# Designing an antibody Fv against hydroxymyristoyl-ACP dehydratase

The target is hydroxymyristoyl-ACP dehydratase from Aeromonas: MDSSLLPALLARQVTSDGVQLLLHLSADLPWFAGHFPGAPLLPGVTQLQLAIHFARAEKLFTGEFQGMDQLKFQRPLRPDDRCWLILRAHGDGQLRFEYRLGSAEDVDTLPLASNGRVKLS

The starting Fv, with heavy and light chains each numbered sequentially: VH: EVQLQQSGAELVKPGASVKLSCKASGYTFTRYLMHWVKQRPGRGLEWIGRIYPHSGGTKYNLKFKSKATLTVDKPSSTAYMQLSSLTSEDSAVYYCARFDFGSGWGFDYWGQGTTLTVSS VL: QAVVTQESALTTSPGETVTLTCRSSTGAVGFEYIANWVQEKPRHLFTGLIGGTNNRVPGVPARFSGSLIGNKAALTITGAQTEDEAIYFCALVNFDDTVFGGGTKLTVL

Predicted structure:
């Protein structure tokens, strides 16, 4: 079976300034062991890691990480959730990410789980 | 109590293969990644690869992709690493280590190491 | 490809604060590549200290802390003790790769 530690990619849509990716956070992913017993959720650091990983895979930037700010984690992402990872690249070396809980294609109607800004070289 | 018990020292000839084991206890074996690491004197640590016991999914350091094969036996909670076409460069101490993503504790538990000597 | 760089050796004294650093030749330390710290004591005794940049493994003394300083990961020992004399490895982990640094030999005199 697939050796990937990444959530399943259910849909991919190109947008005017980036991409949005529908993810399935399988309960079998190792991120949920131990975090937290009885109430598993996707760690915030993993959410950041995934955002950077997919942004590189989508070739939204070519430089190196320079910093991060405006981070907010408002709703948990739990085992077997479906969520949109929304990636927007700006021309000044900045990347914005959002996670929105649910699978509706009109992502602006979905509850915001987390967001932030990544500065790139 | 989490424990990783590795198999005993091996003395082998060049060209042979060897299979090293790492038996886990004290935790749910299938839920945590198992990594394998090589240590030679003065050379620090080299990452060989990792396996996710739940799926059997592996990733390898490109340097070791044709050298090492990682497997698990879920019923016995045992991870294995087979090393093939052995040379003197494979003489080292090999460790298994658990990686804890969920709790964020990283390489929290290590086996005691298995010494492999490849002697002509 | 990625090279992880640590100080080769550092010397401190009991009670002093010492900081070890870990830098990658590629990628973002702390977000793309997550820093993990491991201690090696004599006779190949390896123990996890820090994962996820700053999460202390249960049982590790509170004098050990992890952080990010610019583009580097840091391990700080506040009030070093003689038993802290050891080799400290940084491991940078992402979804595809793990890369260990060369290790820092800490001497406590």
């Amino acid at each position: 079976m697939d050796s990937s530690l990444l959530p399943a990619l259910l849909a991919r849509q190109v947008t005017s300034d980036g991409v949005q990716l529908l993810l399935h956070l399988s309960a079998d992913l190792p991120w949920f062991a131990g975090h937290f017993p009885g109430a598993p959720l996707l760690p915030g650091v993993t959410q950041l890691q995934l955002a950077i990983h997919f942004a590189r895979a989508e070739k939204l930037f070519t430089g190196e990480f320079q910093g991060m700010d405006q981070l907010k984690f408002q709703r948990p992402l739990r085992p077997d959730d479906r969520c949109w990872l929304i990636l927007r690249a700006h021309g000044d070396g900045q990347l914005r990410f959002e996670y929105r809980l649910g699978s509706a294609e009109d992502v602006d109607t979905l509850p915001l789980a987390s967001n932030g800004r990544v500065k790139l070289s | 109590e989490v424990q990783l018990q590795q198999s005993g020292a091996e003395l082998v000839k060049p060209g042979a293969s060897v299979k090293l084991s790492c038996k886990a206890s004290g935790y749910t074996f299938t839920r945590y990644l198992m990594h394998w690491v090589k240590q030679r004197p003065g050379r620090g640590l080299e990452w060989i690869g990792r396996i996710y016991p739940h799926s059997g999914g592996t990733k390898y350091n490109l340097k070791f992709k044709s050298k090492a094969t990682l497997t698990v036996d879920k019923p016995s909670s045992t991870a294995y690493m087979q090393l093939s076409s052995l040379t003197s460069e494979d003489s080292a101490v090999y460790y298994c280590a658990r990686f804890d993503f969920g709790s964020g504790w990283g390489f929290d538990y290590w086996g005691q190491g298995t010494t492999l000597t490849v002697s002509s | 490809q990625a090279v992880v760089t640590q100080e080769s050796a550092l010397t401190t004294s009991p009670g002093e604060t010492v900081t070890l650093t870990c830098r990658s030749s590629t990628g973002a330390v702390g977000f793309e590549y997550i820093a993990n710290w491991v201690q090696e004591k004599p006779r190949h005794l390896f123990t996890g200290l820090i994962g996820g940049t700053n999460n202390r493994v249960p049982g590790v003394p509170a004098r050990f802390s992890g952080s990010l300083i610019g583009n580097k990961a840091a391990l700080t020992i506040t009030g070093a003790q003689t038993e802290d004399e050891a080799i400290y490895f940084c491991a940078l982990v992402n979804f595809d790769d793990t890369v260990f640094g060369g290790g820092t030999k800490l001497t406590v005199l």

All structures and outcomes here are computed predictions, and real binding may differ.

## The heavy loops around target Pro30 and Ala33

Q: Heavy Ser103, in CDR-H3, only grazes target Ala33, Gly34 and His35. What does S103Y do?

A: Predicted binding is stronger, and this design becomes the incumbent. Tyr103 has no steady target contact. Heavy Leu33 gains packing on target Pro30, while heavy His54 loses its hydrogen bond to target Asp28 and light Ile34 leaves target Gln49. These mixed shifts do not explain the gain.

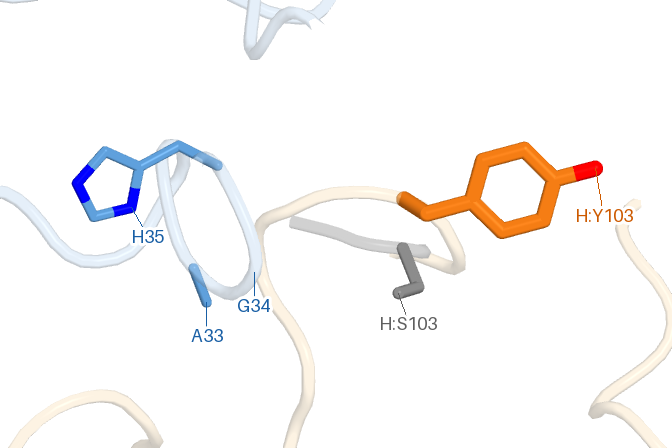
Heavy S103Y near target Ala33, Gly34 and His35, with the old side chain gray, the new one orange and target residues blue. Only one of the repeated predictions is pictured each time, with dashes for its possible hydrogen bonds; the description keeps to bonds found in a majority of the models.

Q: Heavy Arg31, in CDR-H1, hydrogen-bonds to the backbone of target Ala27, Asp28 and Leu29 and packs on Asp28. How does R31M fare?

A: It is expected to be a weaker binder. Met31 packs on target Ala33 but makes none of those bonds, and heavy Arg50 loses a salt bridge to target Asp2. Methionine probably matches arginine's length without offering the donors that backbone carbonyls need.

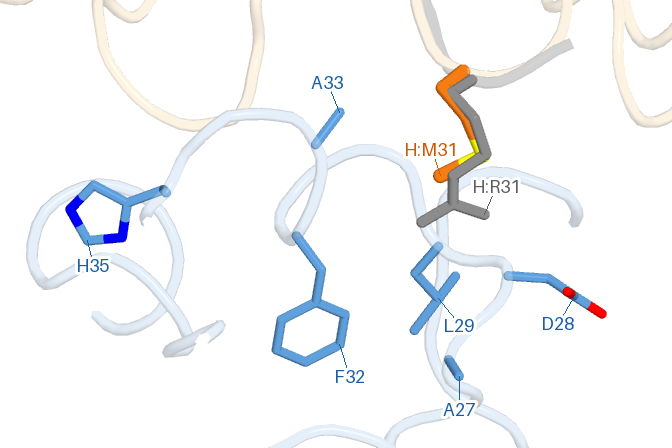
Heavy R31M beside target Ala27, Asp28, Leu29 and Ala33.

Q: Next door, heavy Tyr32 packs on target Ala33. What follows from Y32L?

A: The modelled interaction gets weaker. Leu32 hardly reaches Ala33, and heavy Arg31 stops packing on target Asp28, although heavy Trp105 gains packing on target Thr46. A broad ring seems to cover this spot better than a short branched chain.

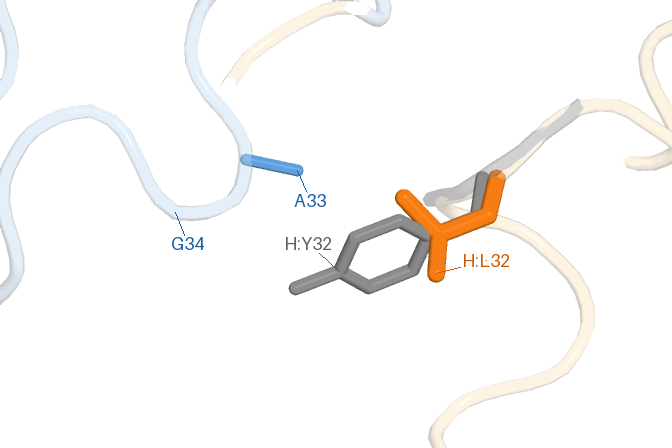
Heavy Y32L beside target Ala33 and Gly34.

Q: Back at heavy Arg31, with its bonds to the backbone of target Ala27, Asp28 and Leu29, what happens with R31Q?

A: This design is predicted to bind worse. Gln31 merely brushes target Pro30 and Ala33. Glutamine can donate hydrogen bonds, so the site likely needs arginine's reach and multiple donors as well as polarity.

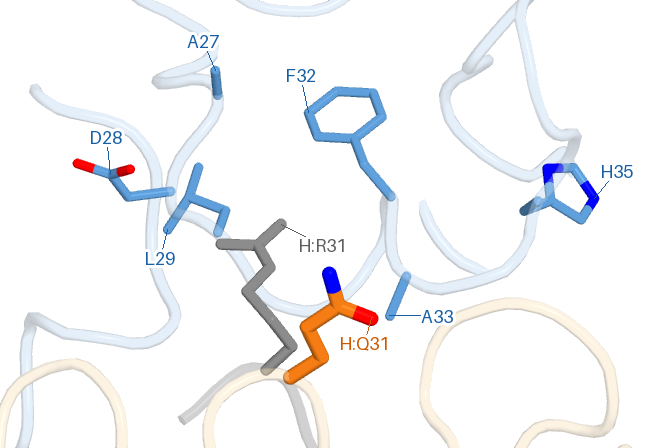
Heavy R31Q beside target Ala27, Asp28, Leu29 and Ala33.

Q: Heavy Phe101, in CDR-H3, rests on target Leu5, Pro30 and Trp31. What is the effect of F101R?

A: Predicted binding is far weaker. The complex cannot be placed with confidence, so there are no new contacts to read. Replacing a ring with a charge against three nonpolar residues is the likely cost.

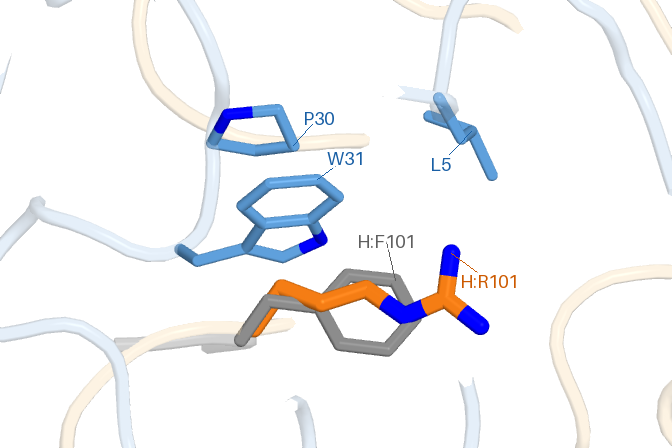
Heavy F101R with target Leu5, Pro30 and Trp31.

## The light loops

Q: Light Asp96, in CDR-L3, sits just within reach of target Asp2 and His53. Does D96N change anything?

A: The swap is predicted to be harmless but no help, so the incumbent stays. Asn96 packs on target Met1, and heavy Tyr103 picks up target His35. The charge at this fringe position appears to matter little.

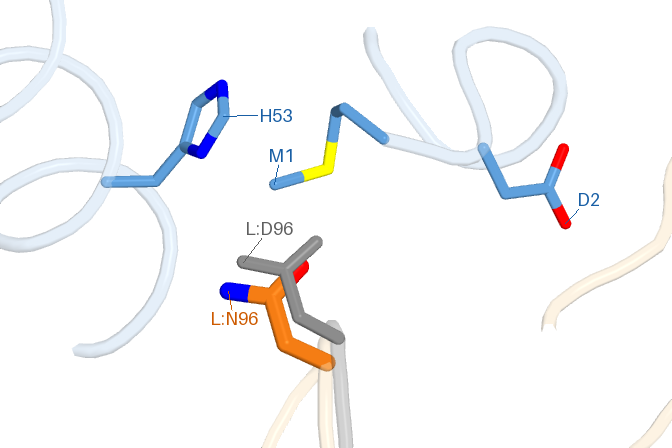
Light D96N near target Met1, Asp2 and His53.

Q: Light Phe31, in CDR-L1, packs on target Phe65, Gly67 and Met68, and its backbone hydrogen-bonds to target Gln49. What about F31N?

A: The design is expected to be a weaker binder. Asn31 keeps the Gln49 bond, still touches Phe65 and Met68, and adds a hydrogen bond to the Met68 backbone. That bond probably cannot repay the loss of nonpolar bulk on a greasy patch.

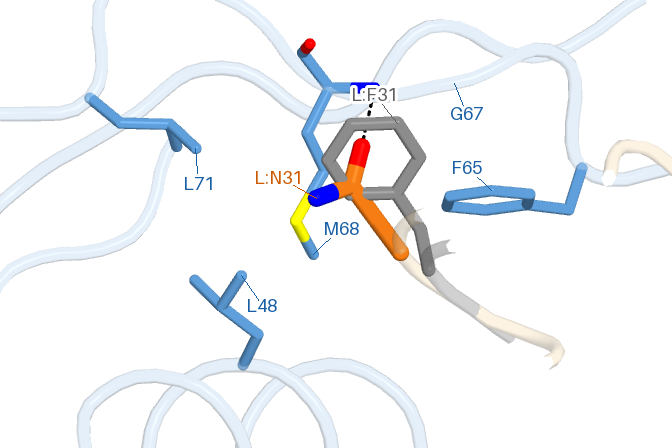
Light F31N with target Leu48, Phe65, Gly67 and Met68.

## The rings of heavy CDR-H1 and CDR-H3

Q: Heavy Tyr32 still lies against target Ala33. How does Y32W compare?

A: Predicted binding is about the same, and tyrosine stays. Trp32 covers target Ala33 and Gly34, while heavy Arg31 loses its bond to the target Asp28 backbone, perhaps offsetting the added packing. Either ring seems to serve where leucine falls short.

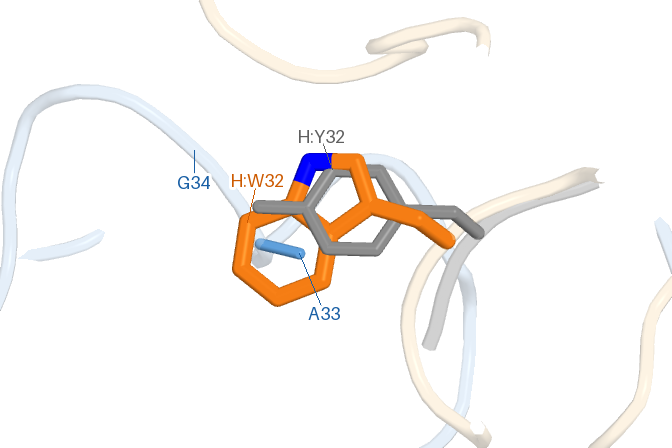
Heavy Y32W beside target Ala33 and Gly34.

Q: Heavy Phe101 packs on target Leu5, Pro30 and Trp31. What does F101Y bring?

A: It is predicted to bind better and becomes the incumbent. Tyr101 keeps all three partners, while heavy Tyr52 gains packing on target Ser4 and light Phe95 on target Leu5. The hydroxyl shows no bond to the target, so the benefit may come from a snugger fit of neighbouring loops.

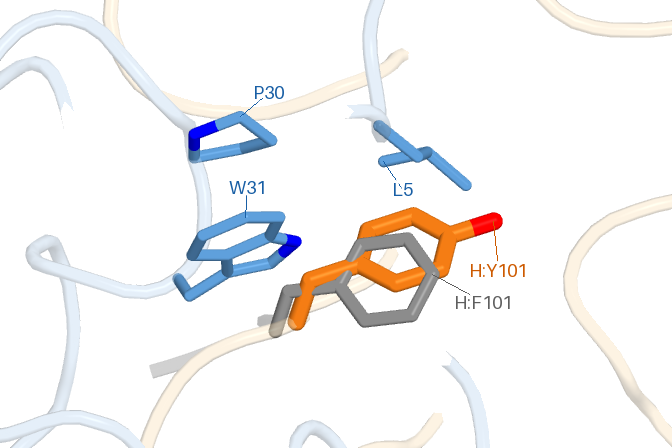
Heavy F101Y with target Leu5, Pro30 and Trp31.

## Across both chains

Q: Heavy Arg31 now bonds to the backbone of target Ala27 and Leu29 and packs on Ala33. Heavy Tyr52, in CDR-H2, packs on target Ser4 and Pro30 and bonds to the Asp28 backbone. Light Gly27, in CDR-L1, skims target Glu64. What comes of heavy R31A/Y52E with light G27A?

A: The modelled interaction gets much weaker, and no reliable arrangement emerges. The heavy swaps remove two side chains that grip the same target loop, and Glu52 may also repel target Asp28. Since all three come together, none can be blamed individually.

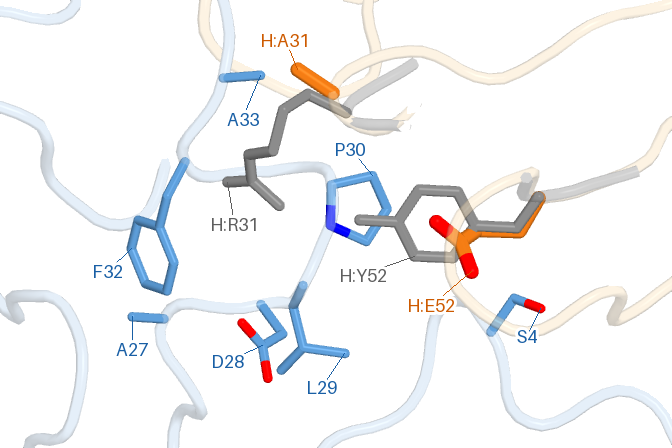
Heavy R31A/Y52E, laid onto the earlier design's pose, with target Ser4, Ala27, Asp28, Leu29 and Pro30.

Q: Heavy Tyr101 sits on target Leu5, Pro30 and Trp31. Light Pro58, in CDR-L2, has no lasting target contact, and light Phe95, in CDR-L3, packs on target Leu5, Leu6, Gln49 and Leu50. How does heavy Y101W with light P58A/F95L fare?

A: This design is expected to be a stronger binder, and all three swaps enter the incumbent. Trp101 keeps the same partners, and Ala58 remains out of steady contact. Leu95 gives up target Leu6, adds Trp31 and His53, and hydrogen-bonds through its backbone to Gln49. A larger ring and a smaller nonpolar side chain may share this surface well, but no swap is tested alone.

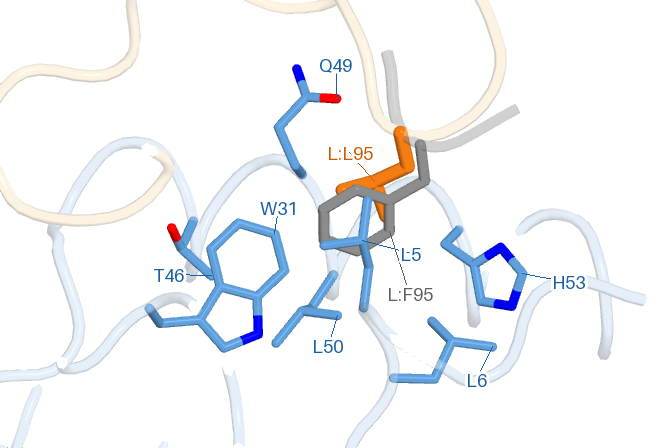
Light F95L among target Leu5, Leu6, Trp31, Gln49, Leu50 and His53.

## The flanks of heavy CDR-H3

Q: Heavy Trp105 packs on target Trp31, Pro43, Val45 and Gln49 and hydrogen-bonds to Thr46. What does W105I do?

A: It is predicted to be very harmful. Ile105 retains only Pro43 and Val45, and both heavy Trp101 and light Leu95 lose target Leu5. Isoleucine is nonpolar too, but the site apparently needs the indole's breadth and its hydrogen-bond donor.

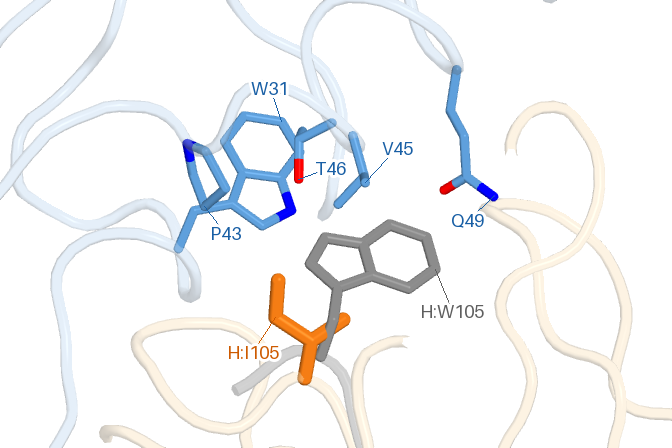
Heavy W105I with target Trp31, Pro43, Val45, Thr46 and Gln49.

Q: Heavy Asp100 makes only glancing contact with target Ala33. What is the result of D100A?

A: Predicted binding is far weaker. Ala100 has no steady target contact. Elsewhere, heavy Arg50 loses its salt bridge to target Asp2, heavy Tyr52 leaves target Ser4, and light Leu95 leaves target Leu5. Direct contact cannot account for so large a drop; Asp100 may instead hold CDR-H3 in shape.

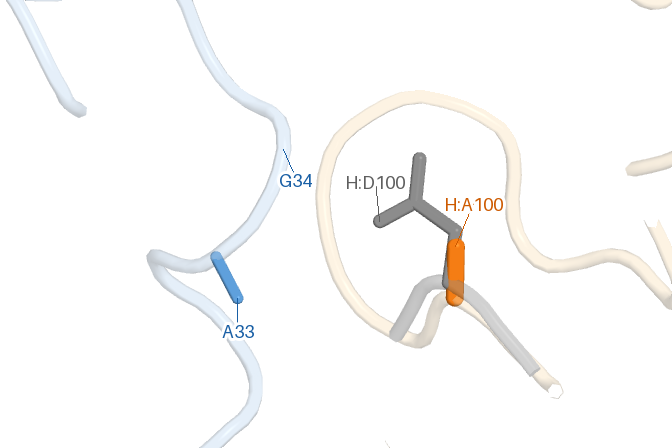
Heavy D100A near target Ala33 and Gly34.

## Heavy CDR-H2 and the target's N-terminus

Q: Heavy Arg50 forms a salt bridge with target Asp2 and packs on Leu5. Where does R50Q lead?

A: The design is predicted to bind much worse. Gln50 loses the bridge and scarcely meets Leu5, while heavy Tyr52, Lys59 and Trp101 lose target Ser4, Asp2 and Leu5, respectively. Arginine's charge and length probably pin this whole segment in place.

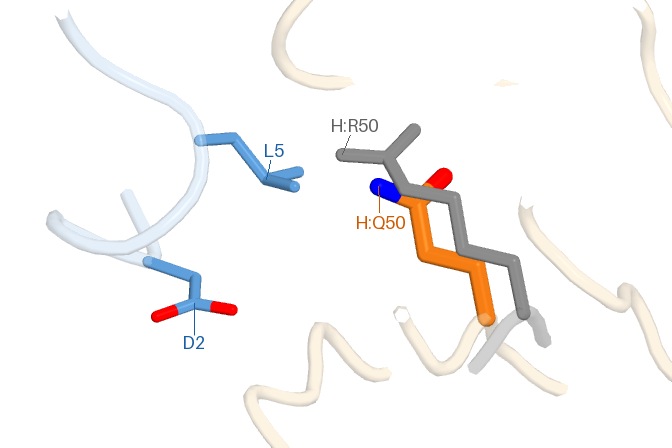
Heavy R50Q with target Asp2 and Leu5.

Q: Heavy Lys59 also packs on target Asp2. What about K59R?

A: The modelled interaction is essentially unchanged, so lysine stays. Arg59 only brushes Asp2, and light Leu95 loses target Leu5. This looks like a secondary contact that accepts either basic residue.

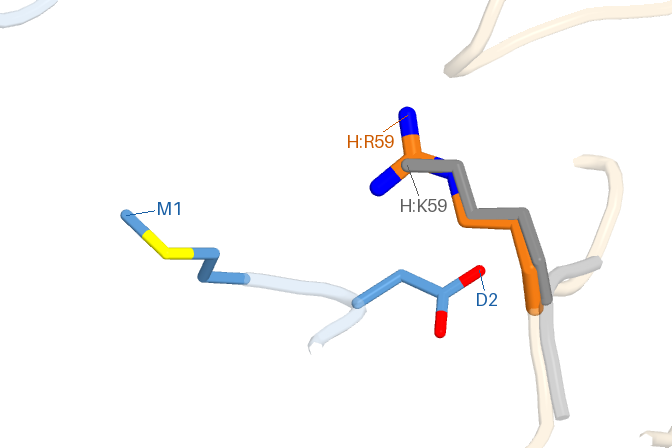
Heavy K59R near target Met1 and Asp2.

## Light CDR-L1 and target Phe65

Q: Light Phe31 packs on target Phe65 and Met68, with its backbone bonded to target Gln49. How does F31L do?

A: It is predicted to bind about as well, and the incumbent stays. Leu31 keeps those contacts and adds target Leu48 and Gly67, while light Glu32 and Leu95 lose their backbone bonds to Gln49. Alongside the asparagine result, this suggests that nonpolar character matters here more than aromaticity.

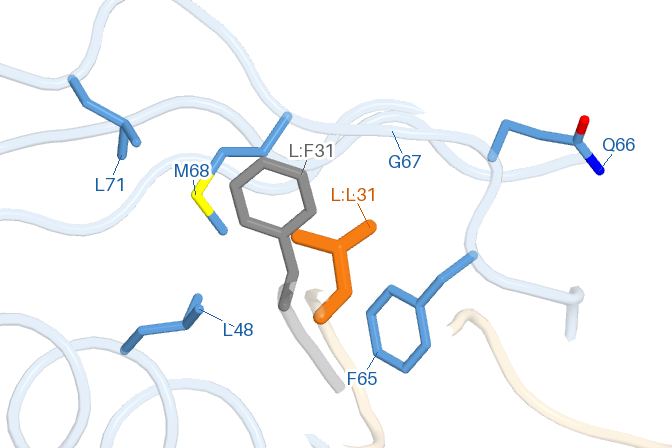
Light F31L with target Leu48, Phe65, Gly67 and Met68.

## What the target wants

The best design carries heavy F101W/S103Y and light P58A/F95L. It is expected to be a much stronger binder than the start, and its interface is modelled with confidence.

Its sequence is: VH: EVQLQQSGAELVKPGASVKLSCKASGYTFTRYLMHWVKQRPGRGLEWIGRIYPHSGGTKYNLKFKSKATLTVDKPSSTAYMQLSSLTSEDSAVYYCARFDWGYGWGFDYWGQGTTLTVSS VL: QAVVTQESALTTSPGETVTLTCRSSTGAVGFEYIANWVQEKPRHLFTGLIGGTNNRVAGVPARFSGSLIGNKAALTITGAQTEDEAIYFCALVNLDDTVFGGGTKLTVL

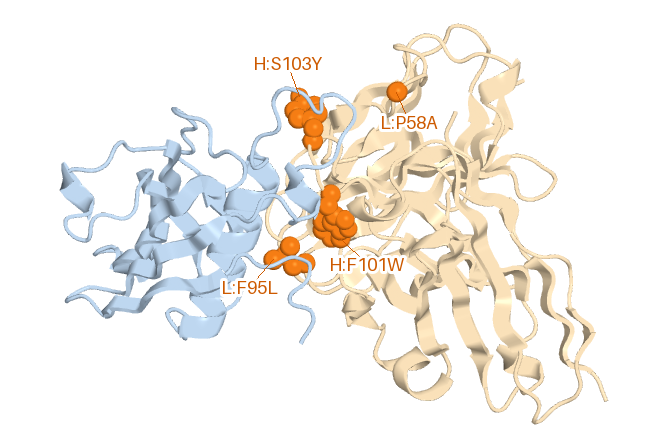
The whole final complex, with the target pale blue, the binder pale orange and side chains that differ from the start as orange spheres.

The predictions favor a nonpolar core: an aromatic ring at heavy 101 on target Leu5, Pro30 and Trp31, and tryptophan at heavy 105, spanning target Trp31 to Gln49 and bonding to Thr46. Light 31 suits phenylalanine or leucine against target Phe65 and Met68, and heavy 32 suits tyrosine or tryptophan over target Ala33. Leucine at light 95 fits, though its support comes only from a combined swap.

Around that core, the predictions favor arginine at heavy 31 for the backbone of target Ala27 to Leu29, and at heavy 50 for target Asp2. They also favor heavy Asp100 and Tyr103, despite their scant target contact. Heavy Tyr52 and the salt bridge from light Glu32 to target Arg56 belong to the modelled interface, but neither is tested alone.

Light 96 and heavy 59 tolerate conservative swaps. The changes to avoid, on these predictions, are a positive charge at heavy 101, a small polar residue at light 31, aliphatic replacements for heavy Tyr32 or Trp105, and neutral substitutes for heavy Arg31, Arg50 or Asp100.